Shaping a nanobody against a copper chaperone

The target is a cytochrome c oxidase copper chaperone from the fungal family Cunninghamellaceae, and the binder is a 126-residue nanobody.

Target sequence: MTDSVKTTSTHSGELPIGKDGKPLKPCCACPETKKVRDQCIFDKGEEHCQGLIDAHLKCMRDLGFKI

Starting nanobody: QVQLVESGGGLVQAGDSLRLSCAASGRTFRVKSMAWFRQAPGKEREFVAAITLSDGSTYYADSVRGRFTISKDNAKNTVNLRMNSLKSEDTAIYYCAASWVARLEYLVLDTFIDYWGQGTQVTVSS

This is the structural model for those sequences.
């Protein structure tokens, strides 16, 4: 279960709050899916990496990011 | 491998206009989009505007829609942000950003940003 403290807002300046009470940073969240996505996009281009992009987006959404 | 250099920041009065520029250099072959973010003192960095480099499609944060215009200059490998009707709330460090992806809705959070500039200060006095 994600610990999102935001109920309705999808504003770009609003970040989900982690268990320590601090905002999660999008640059740094979900590092494993980000790493494999980045490698794929660099090697093959965005159009060949949708599965890995979707996996990273799912991880981010599970943490409460509004993507 | 990619350097982004912002210019055009400064001190202006409310109601004024200002034009920021960002020059990209280095190994830019993978860069598909560019964007502007801003960070006000004590706040998180927030998305402002983005543009695809291929066809010039644009995407804006609601807070700046209608006042700011992002554009590109293919001959100079630059992206510009024209800011009209500036308000004190627009005071921030403005960062140029570049991404390997072309889908601009992804850039709203910076998990798709691959390169950052060092920022240029914009200060709007009343």
């Amino acid at each position: 279960m994600t610990d999102s403290v935001k109920t309705t807002s999808t504003h770009s300046g609003e970040l989900p709050i982690g268990k320590d009470g601090k905002p999660l940073k999008p640059c740094c969240a979900c590092p494993e899916t980000k790493k494999v996505r980045d490698q794929c996009i660099f090697d093959k281009g965005e159009e060949h990496c949708q599965g890995l992009i979707d996996a990273h987006l799912k991880c981010m959404r599970d943490l409460g990011f509004k993507i | 491998q990619v350097q982004l250099v912002e210019s055009g920041g400064g001190l202006v009065q409310a109601g004024d206009s200002l034009r920021l520029s960002c020059a990209a250099s280095g190994r830019t072959f993978r860069v598909k989009s560019m964007a502007w973010f801003r960070q006000a003192p004590g706040k998180e960095r927030e998305f402002v505007a983005a543009i695809t480099l291929s066809d010039g499609s644009t995407y804006y944060a609601d807070s700046v829609r209608g006042r700011f215009t992002i554009s590109k200059d293919n001959a100079k490998n630059t992206v510009n942000l024209r800011m009209n009707s500036l308000k004190s709330e627009d005071t921030a460090i403005y960062y140029c950003a570049a991404s390997w992806v072309a889908r601009l809705e992804y850039l709203v959070l910076d998990t798709f940003i691959d390169y950052w500039g060092q920022g240029t200060q914009v200060t709007v006095s009343s």

The target's site combines helical residues, including Arg37, Asp38, Phe42, Ile53 and His56, with loop residues such as Pro26, Cys27 and Glu46. The nanobody, numbered sequentially, meets it mainly through its CDR3 loop. Every structure and outcome here is a computational prediction, with no assay behind it. Each variant is built on the current lead and compared with it.

Binder Thr111, in CDR3, hydrogen-bonds to the target's Pro26, Arg37 and His56 and rests against Met60. Does changing Thr111 to Tyr weaken or strengthen the grip? The predicted grip weakens. No reliable pose emerges, perhaps because the ring is too large for this spot.

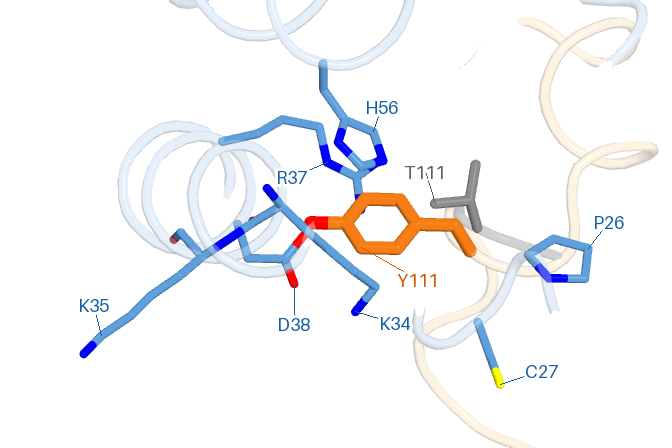
Thr111 to Tyr, laid onto the earlier pose near target Pro26, Arg37 and His56, with the old side chain gray, the new orange and target residues blue. Here and below, any dashes link polar atoms that lie close in one sampled model; the text counts only contacts that most of the models share.

Binder Phe29, in CDR1, has no lasting target contact. Would Phe29 to Ser give a better binder? Yes, the prediction is better, and this variant becomes the current lead. Serine makes no steady contact either, so the contacts leave the gain unexplained.

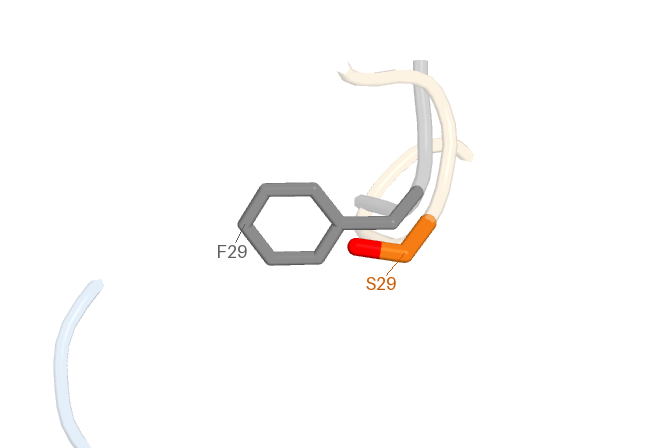
Phe29 to Ser, with no target residue close enough to draw.

In CDR3, Asp110 hydrogen-bonds to the backbone of target Cys27, while Phe112 lies against target Arg37, Ile53 and Leu57. How does Asp110 to Phe with Phe112 to Leu fare? It fares far worse in the prediction, with no dependable pose. Losing the polar group, the original ring or both could be responsible.

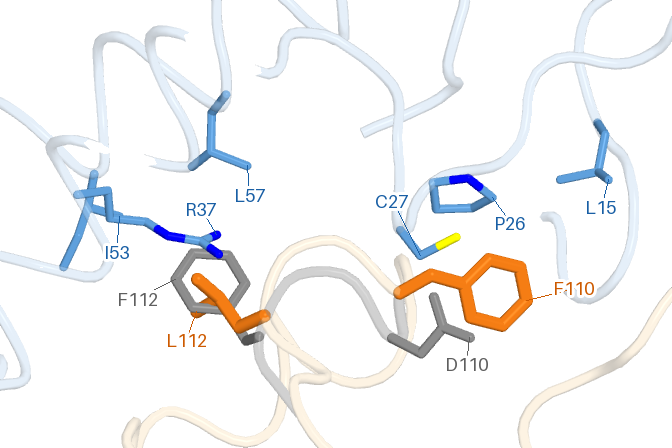
Asp110 to Phe and Phe112 to Leu, near target Cys27, Arg37, Ile53 and Leu57.

The backbone of CDR3's Ala102 hydrogen-bonds to target Glu46. With Ala102 to Val, would you call the binder stronger or weaker? Neither: predicted binding is comparable, and the lead stays. The bond persists, plausibly because valine offers the same backbone.

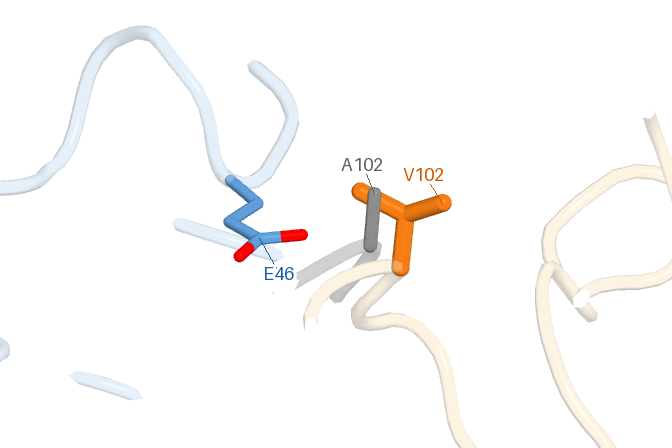
Ala102 to Val beside target Glu46.

Binder Leu109, in CDR3, nestles against target Pro26, Phe65 and Ile67, and Thr111 has its bonds to Pro26, Arg37 and His56. Is Leu109 to Asp with Thr111 to Asn a stronger binder? No, it is predicted to be far weaker and cannot be placed with confidence. Charge on a greasy patch may be costly, as may reshaping threonine; the effects are not separated.

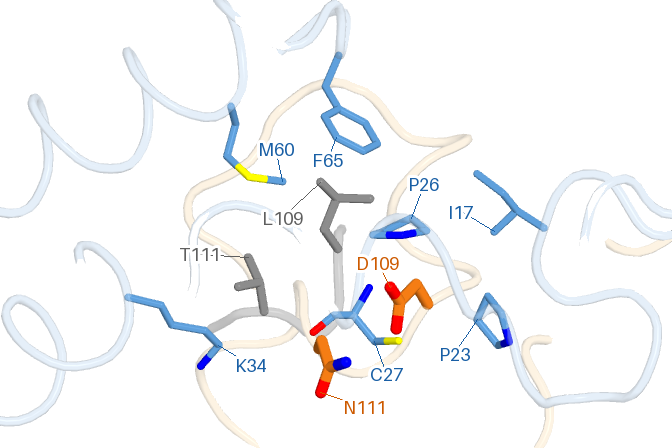
Leu109 to Asp and Thr111 to Asn, near target Pro26, Met60 and Phe65.

CDR1's Arg30 leans on target Phe42 and hydrogen-bonds to its backbone, while CDR3's Arg103 just grazes target Glu46 and Gln50. What does Arg30 to Ile with Arg103 to Ile do to the grip? The modelled grip is far weaker, and the pose uncertain. Isoleucine lacks arginine's reach, charge and hydrogen-bond donors, which could matter at either position.

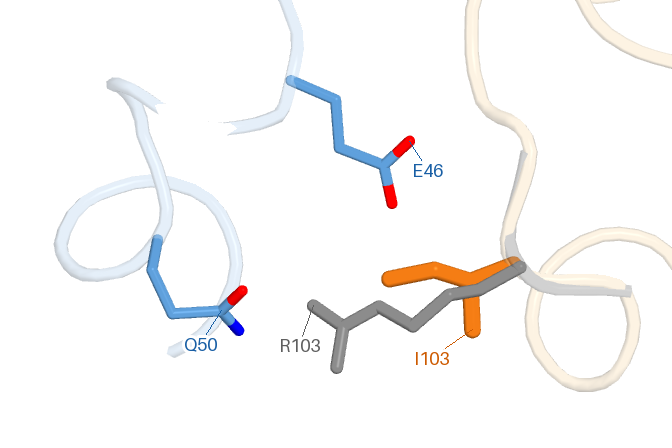
Arg103 to Ile, laid onto the earlier pose near target Glu46 and Gln50.

Return to binder Phe112, set against target Arg37, Ile53 and Leu57. Would Phe112 to Met improve the binder? No, the prediction is far worse, and no trustworthy pose is found. A flexible chain probably cannot replace a broad, rigid ring, even though both are hydrophobic.

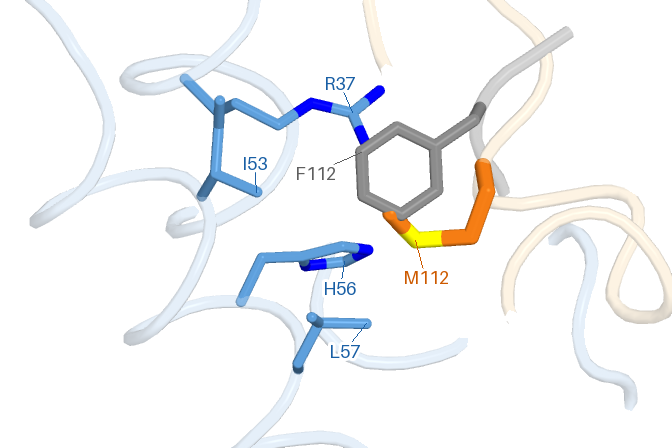
Phe112 to Met among target Arg37, Ile53, His56 and Leu57.

Binder Ala102 still has its backbone bond to target Glu46. How does Ala102 to Pro compare with the current lead? It is predicted to fare worse, with its placement in doubt. Unlike alanine and valine, proline has no backbone NH to donate, which likely removes that bond.

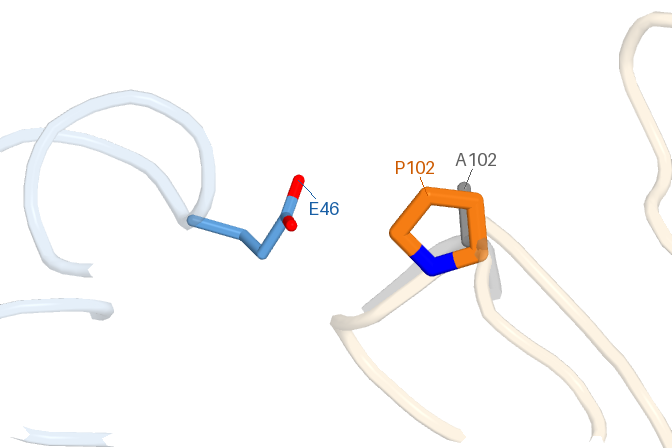
Ala102 to Pro beside target Glu46.

Now take Phe112 to Leu alone, replacing the binder's ring against target Arg37, Ile53 and Leu57. Stronger or weaker? Far weaker, by prediction, and without a reliable pose. Leucine presumably covers too little of this surface, and it suffices for a large loss without any replacement at Asp110.

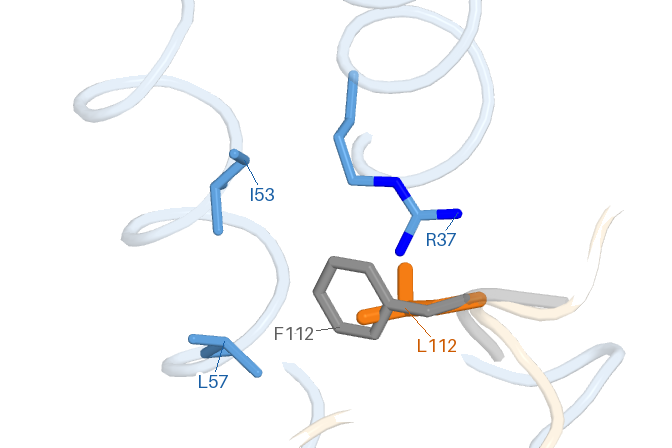
Phe112 to Leu, laid onto the earlier pose near target Arg37, Ile53 and Leu57.

Binder Asp110 bonds to the backbone of target Cys27. Does Asp110 to Glu make a stronger binder? Yes, it is predicted stronger and becomes the current lead. Glu110 rests against Cys27 without the bond, while binder Tyr106 loses touch with Leu57 and Thr111 loses its bond to Pro26. The longer acid may fit more comfortably, but these contacts do not explain the gain.

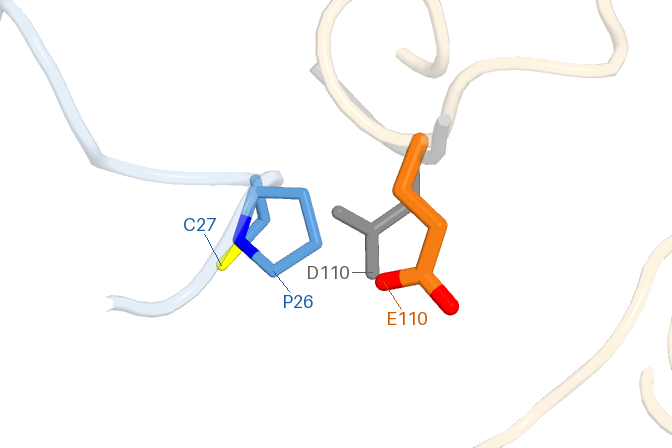
Asp110 to Glu beside target Pro26 and Cys27.

CDR3's Asp114 sits close to the like charge of target Asp38, and Ala102 has its backbone bond to Glu46. Does Ala102 to Val with Asp114 to Gln loosen or tighten the grip? The predicted grip tightens, and both replacements enter the current lead. Gln114 hydrogen-bonds to Asp38 and Val102 keeps the backbone bond, though binder Val101 leaves Ile41. Since valine alone made little difference earlier, trading repulsion for a hydrogen bond is the likelier cause.

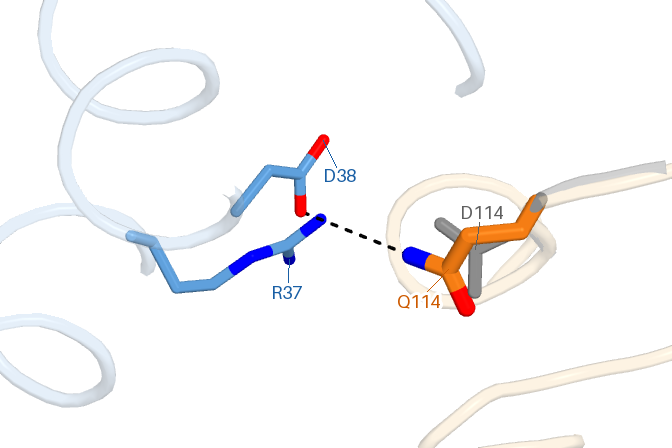
Asp114 to Gln near target Arg37 and Asp38.

CDR3's Glu105 has no steady partner, whereas Phe112 covers target Arg37, Ile53 and Leu57. Would Glu105 to Leu with Phe112 to Thr be an improvement? No, the computed result is far worse. The pose shifts: Leu105 finds no partner, Thr112 only brushes Arg37, and binder Tyr106 loses its bond to Gln50, although Val101 and Thr111 regain contacts. The missing ring is the likely cause, though it is not isolated here.

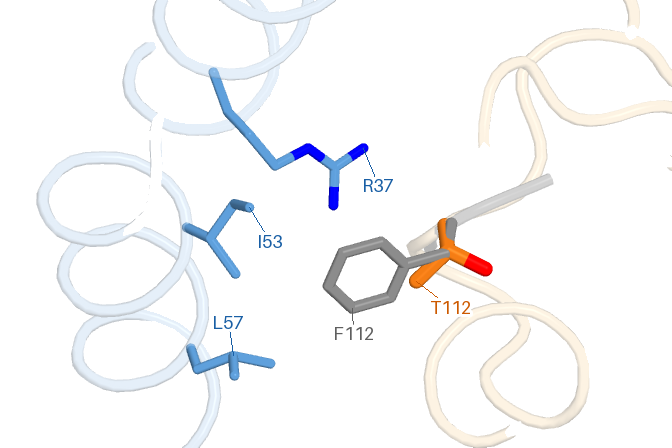
Phe112 to Thr near target Arg37, Ile53 and Leu57.

Binder Thr111 now bonds to target His56 and, through its backbone, to Arg37, while touching Met60. How does Thr111 to Asp fare? Far worse, the prediction says. Yet Asp111 keeps those contacts and adds a salt bridge to Arg37, and binder Leu109 gains packing on Pro26 and Phe65. The contacts do not account for the loss; stripping water from a charge beside Met60 may cost more than the bridge repays.

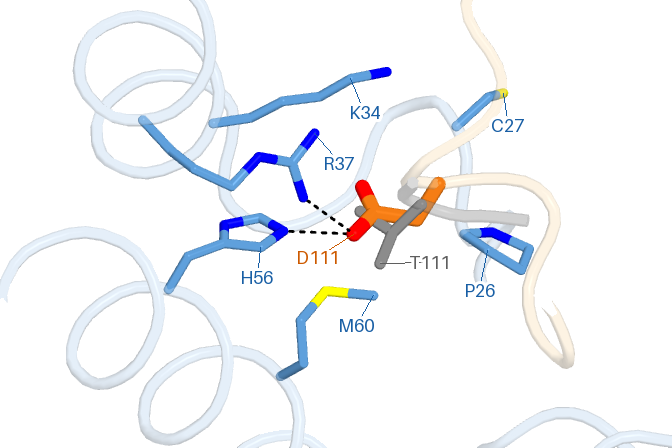
Thr111 to Asp among target Arg37, His56 and Met60.

CDR1's Val31 makes no regular target contact. Is the binder stronger or weaker with Val31 to Thr? Neither, by prediction, so the lead stands. The similarly shaped threonine also stays clear, and binder Glu110 slips off Cys27 at no evident cost.

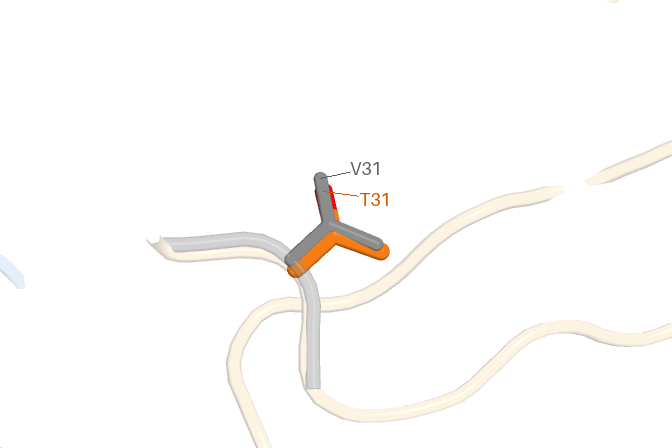
Val31 to Thr, with no target residue within drawing range.

CDR2's Ser54 has no steady hold on the target. Is Ser54 to Glu stronger than the current lead? No, it is predicted to be equivalent and is not kept. Glutamate finds no partner, so its charge probably goes unfelt.

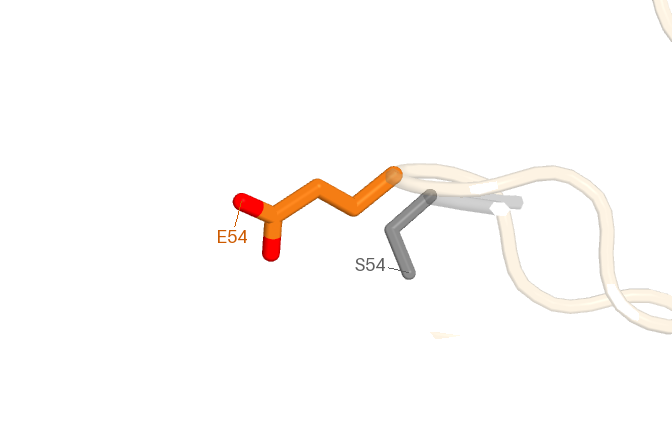
Ser54 to Glu, with no target residue near enough to show.

Neither CDR2's Thr52 nor CDR3's Glu105 consistently touches the target. Does Thr52 to Asn with Glu105 to Arg weaken or strengthen the grip? The predicted grip is essentially unchanged, and the lead stays. Binder Glu110 again leaves Cys27. Neither new residue engages, which may be why even a charge reversal is tolerated.

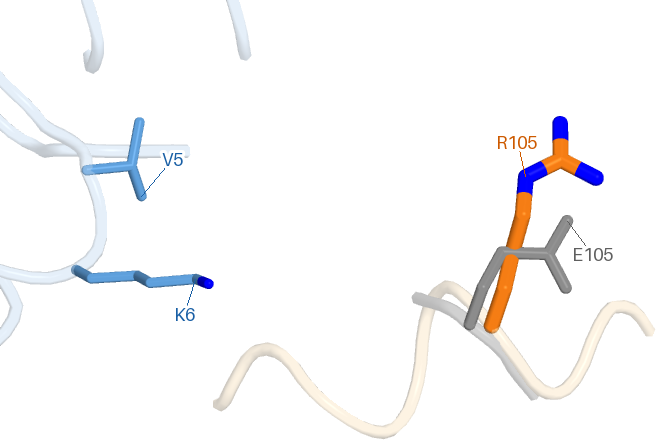
Glu105 to Arg near target Val5 and Lys6.

CDR2's Asp55 and CDR3's Ser99 also lack lasting target contacts. Would Asp55 to Ser with Ser99 to Ala give a better binder? No, an equivalent one is predicted, and neither replacement is kept. Both new side chains remain unengaged, presumably leaving the interface undisturbed.

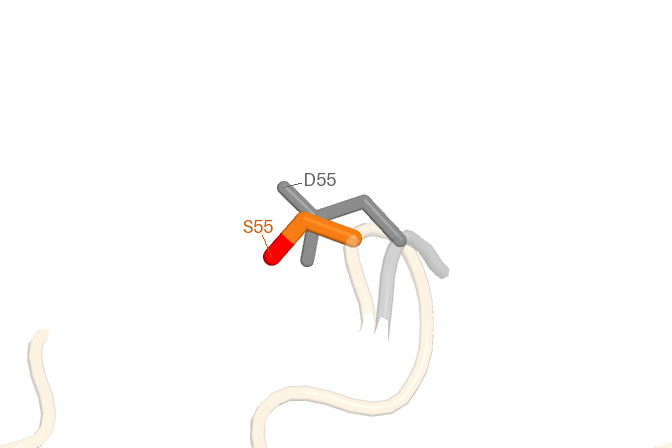
Asp55 to Ser, with no target residue close enough to appear.

CDR3's Tyr106 hydrogen-bonds to target Gln50 and lies on Ile53, which Phe112 also touches along with Arg37 and Leu57. How does Tyr106 to Met with Phe112 to Leu fare? Its predicted binding is far worse. In a shifted pose, Met106 touches Leu57 and Leu112 retains only Arg37, although binder Val101 regains Ile41 and Thr111 adds a bond to Arg37. Both positions give up Ile53, but Leu112 was already damaging alone, so methionine's share is unknown.

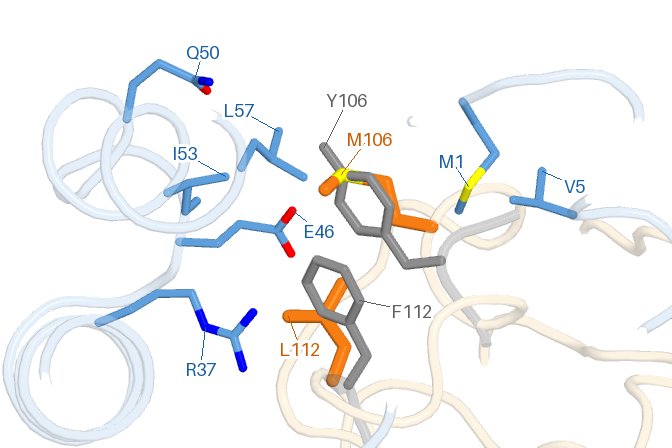
Tyr106 to Met and Phe112 to Leu, near target Arg37, Gln50, Ile53 and Leu57.

The best design carries Phe29 to Ser, Ala102 to Val, Asp110 to Glu and Asp114 to Gln. It is predicted to bind far better than the start, with a confidently modelled interface.

Final nanobody: QVQLVESGGGLVQAGDSLRLSCAASGRTSRVKSMAWFRQAPGKEREFVAAITLSDGSTYYADSVRGRFTISKDNAKNTVNLRMNSLKSEDTAIYYCAASWVVRLEYLVLETFIQYWGQGTQVTVSS

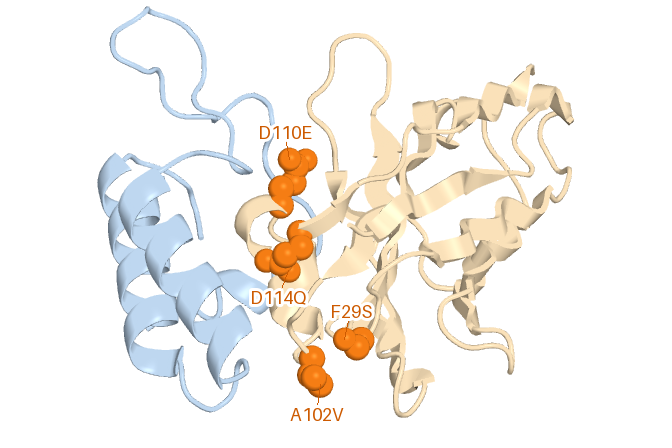
The final complex, with the target pale blue, the binder pale orange and side chains that differ from the start as orange spheres.

What does this target want? The predictions favor a phenylalanine ring at binder position 112 against target Arg37, Ile53 and Leu57, and a small, neutral threonine at 111 beside His56 and Met60. They prefer glutamate to aspartate at 110, a backbone NH at 102 for Glu46, and probably a neutral hydrogen-bonding side chain at 114 facing Asp38. Serine is favored at 29, for reasons unknown.

The modelled interface also rests on binder Arg30 at Phe42, Arg103 at Glu46 and Gln50, Tyr106 at Gln50 and Ile53, and Leu109 at Ile67, all replaced only in pairs. Trp100 on Asp38, Ile41 and Phe42, Val101 on Glu46, and framework Glu44 on Ser12 and Leu15 are untested. The predictions argue against giving up the ring at 112, adding bulk or negative charge at 111, and placing proline at 102.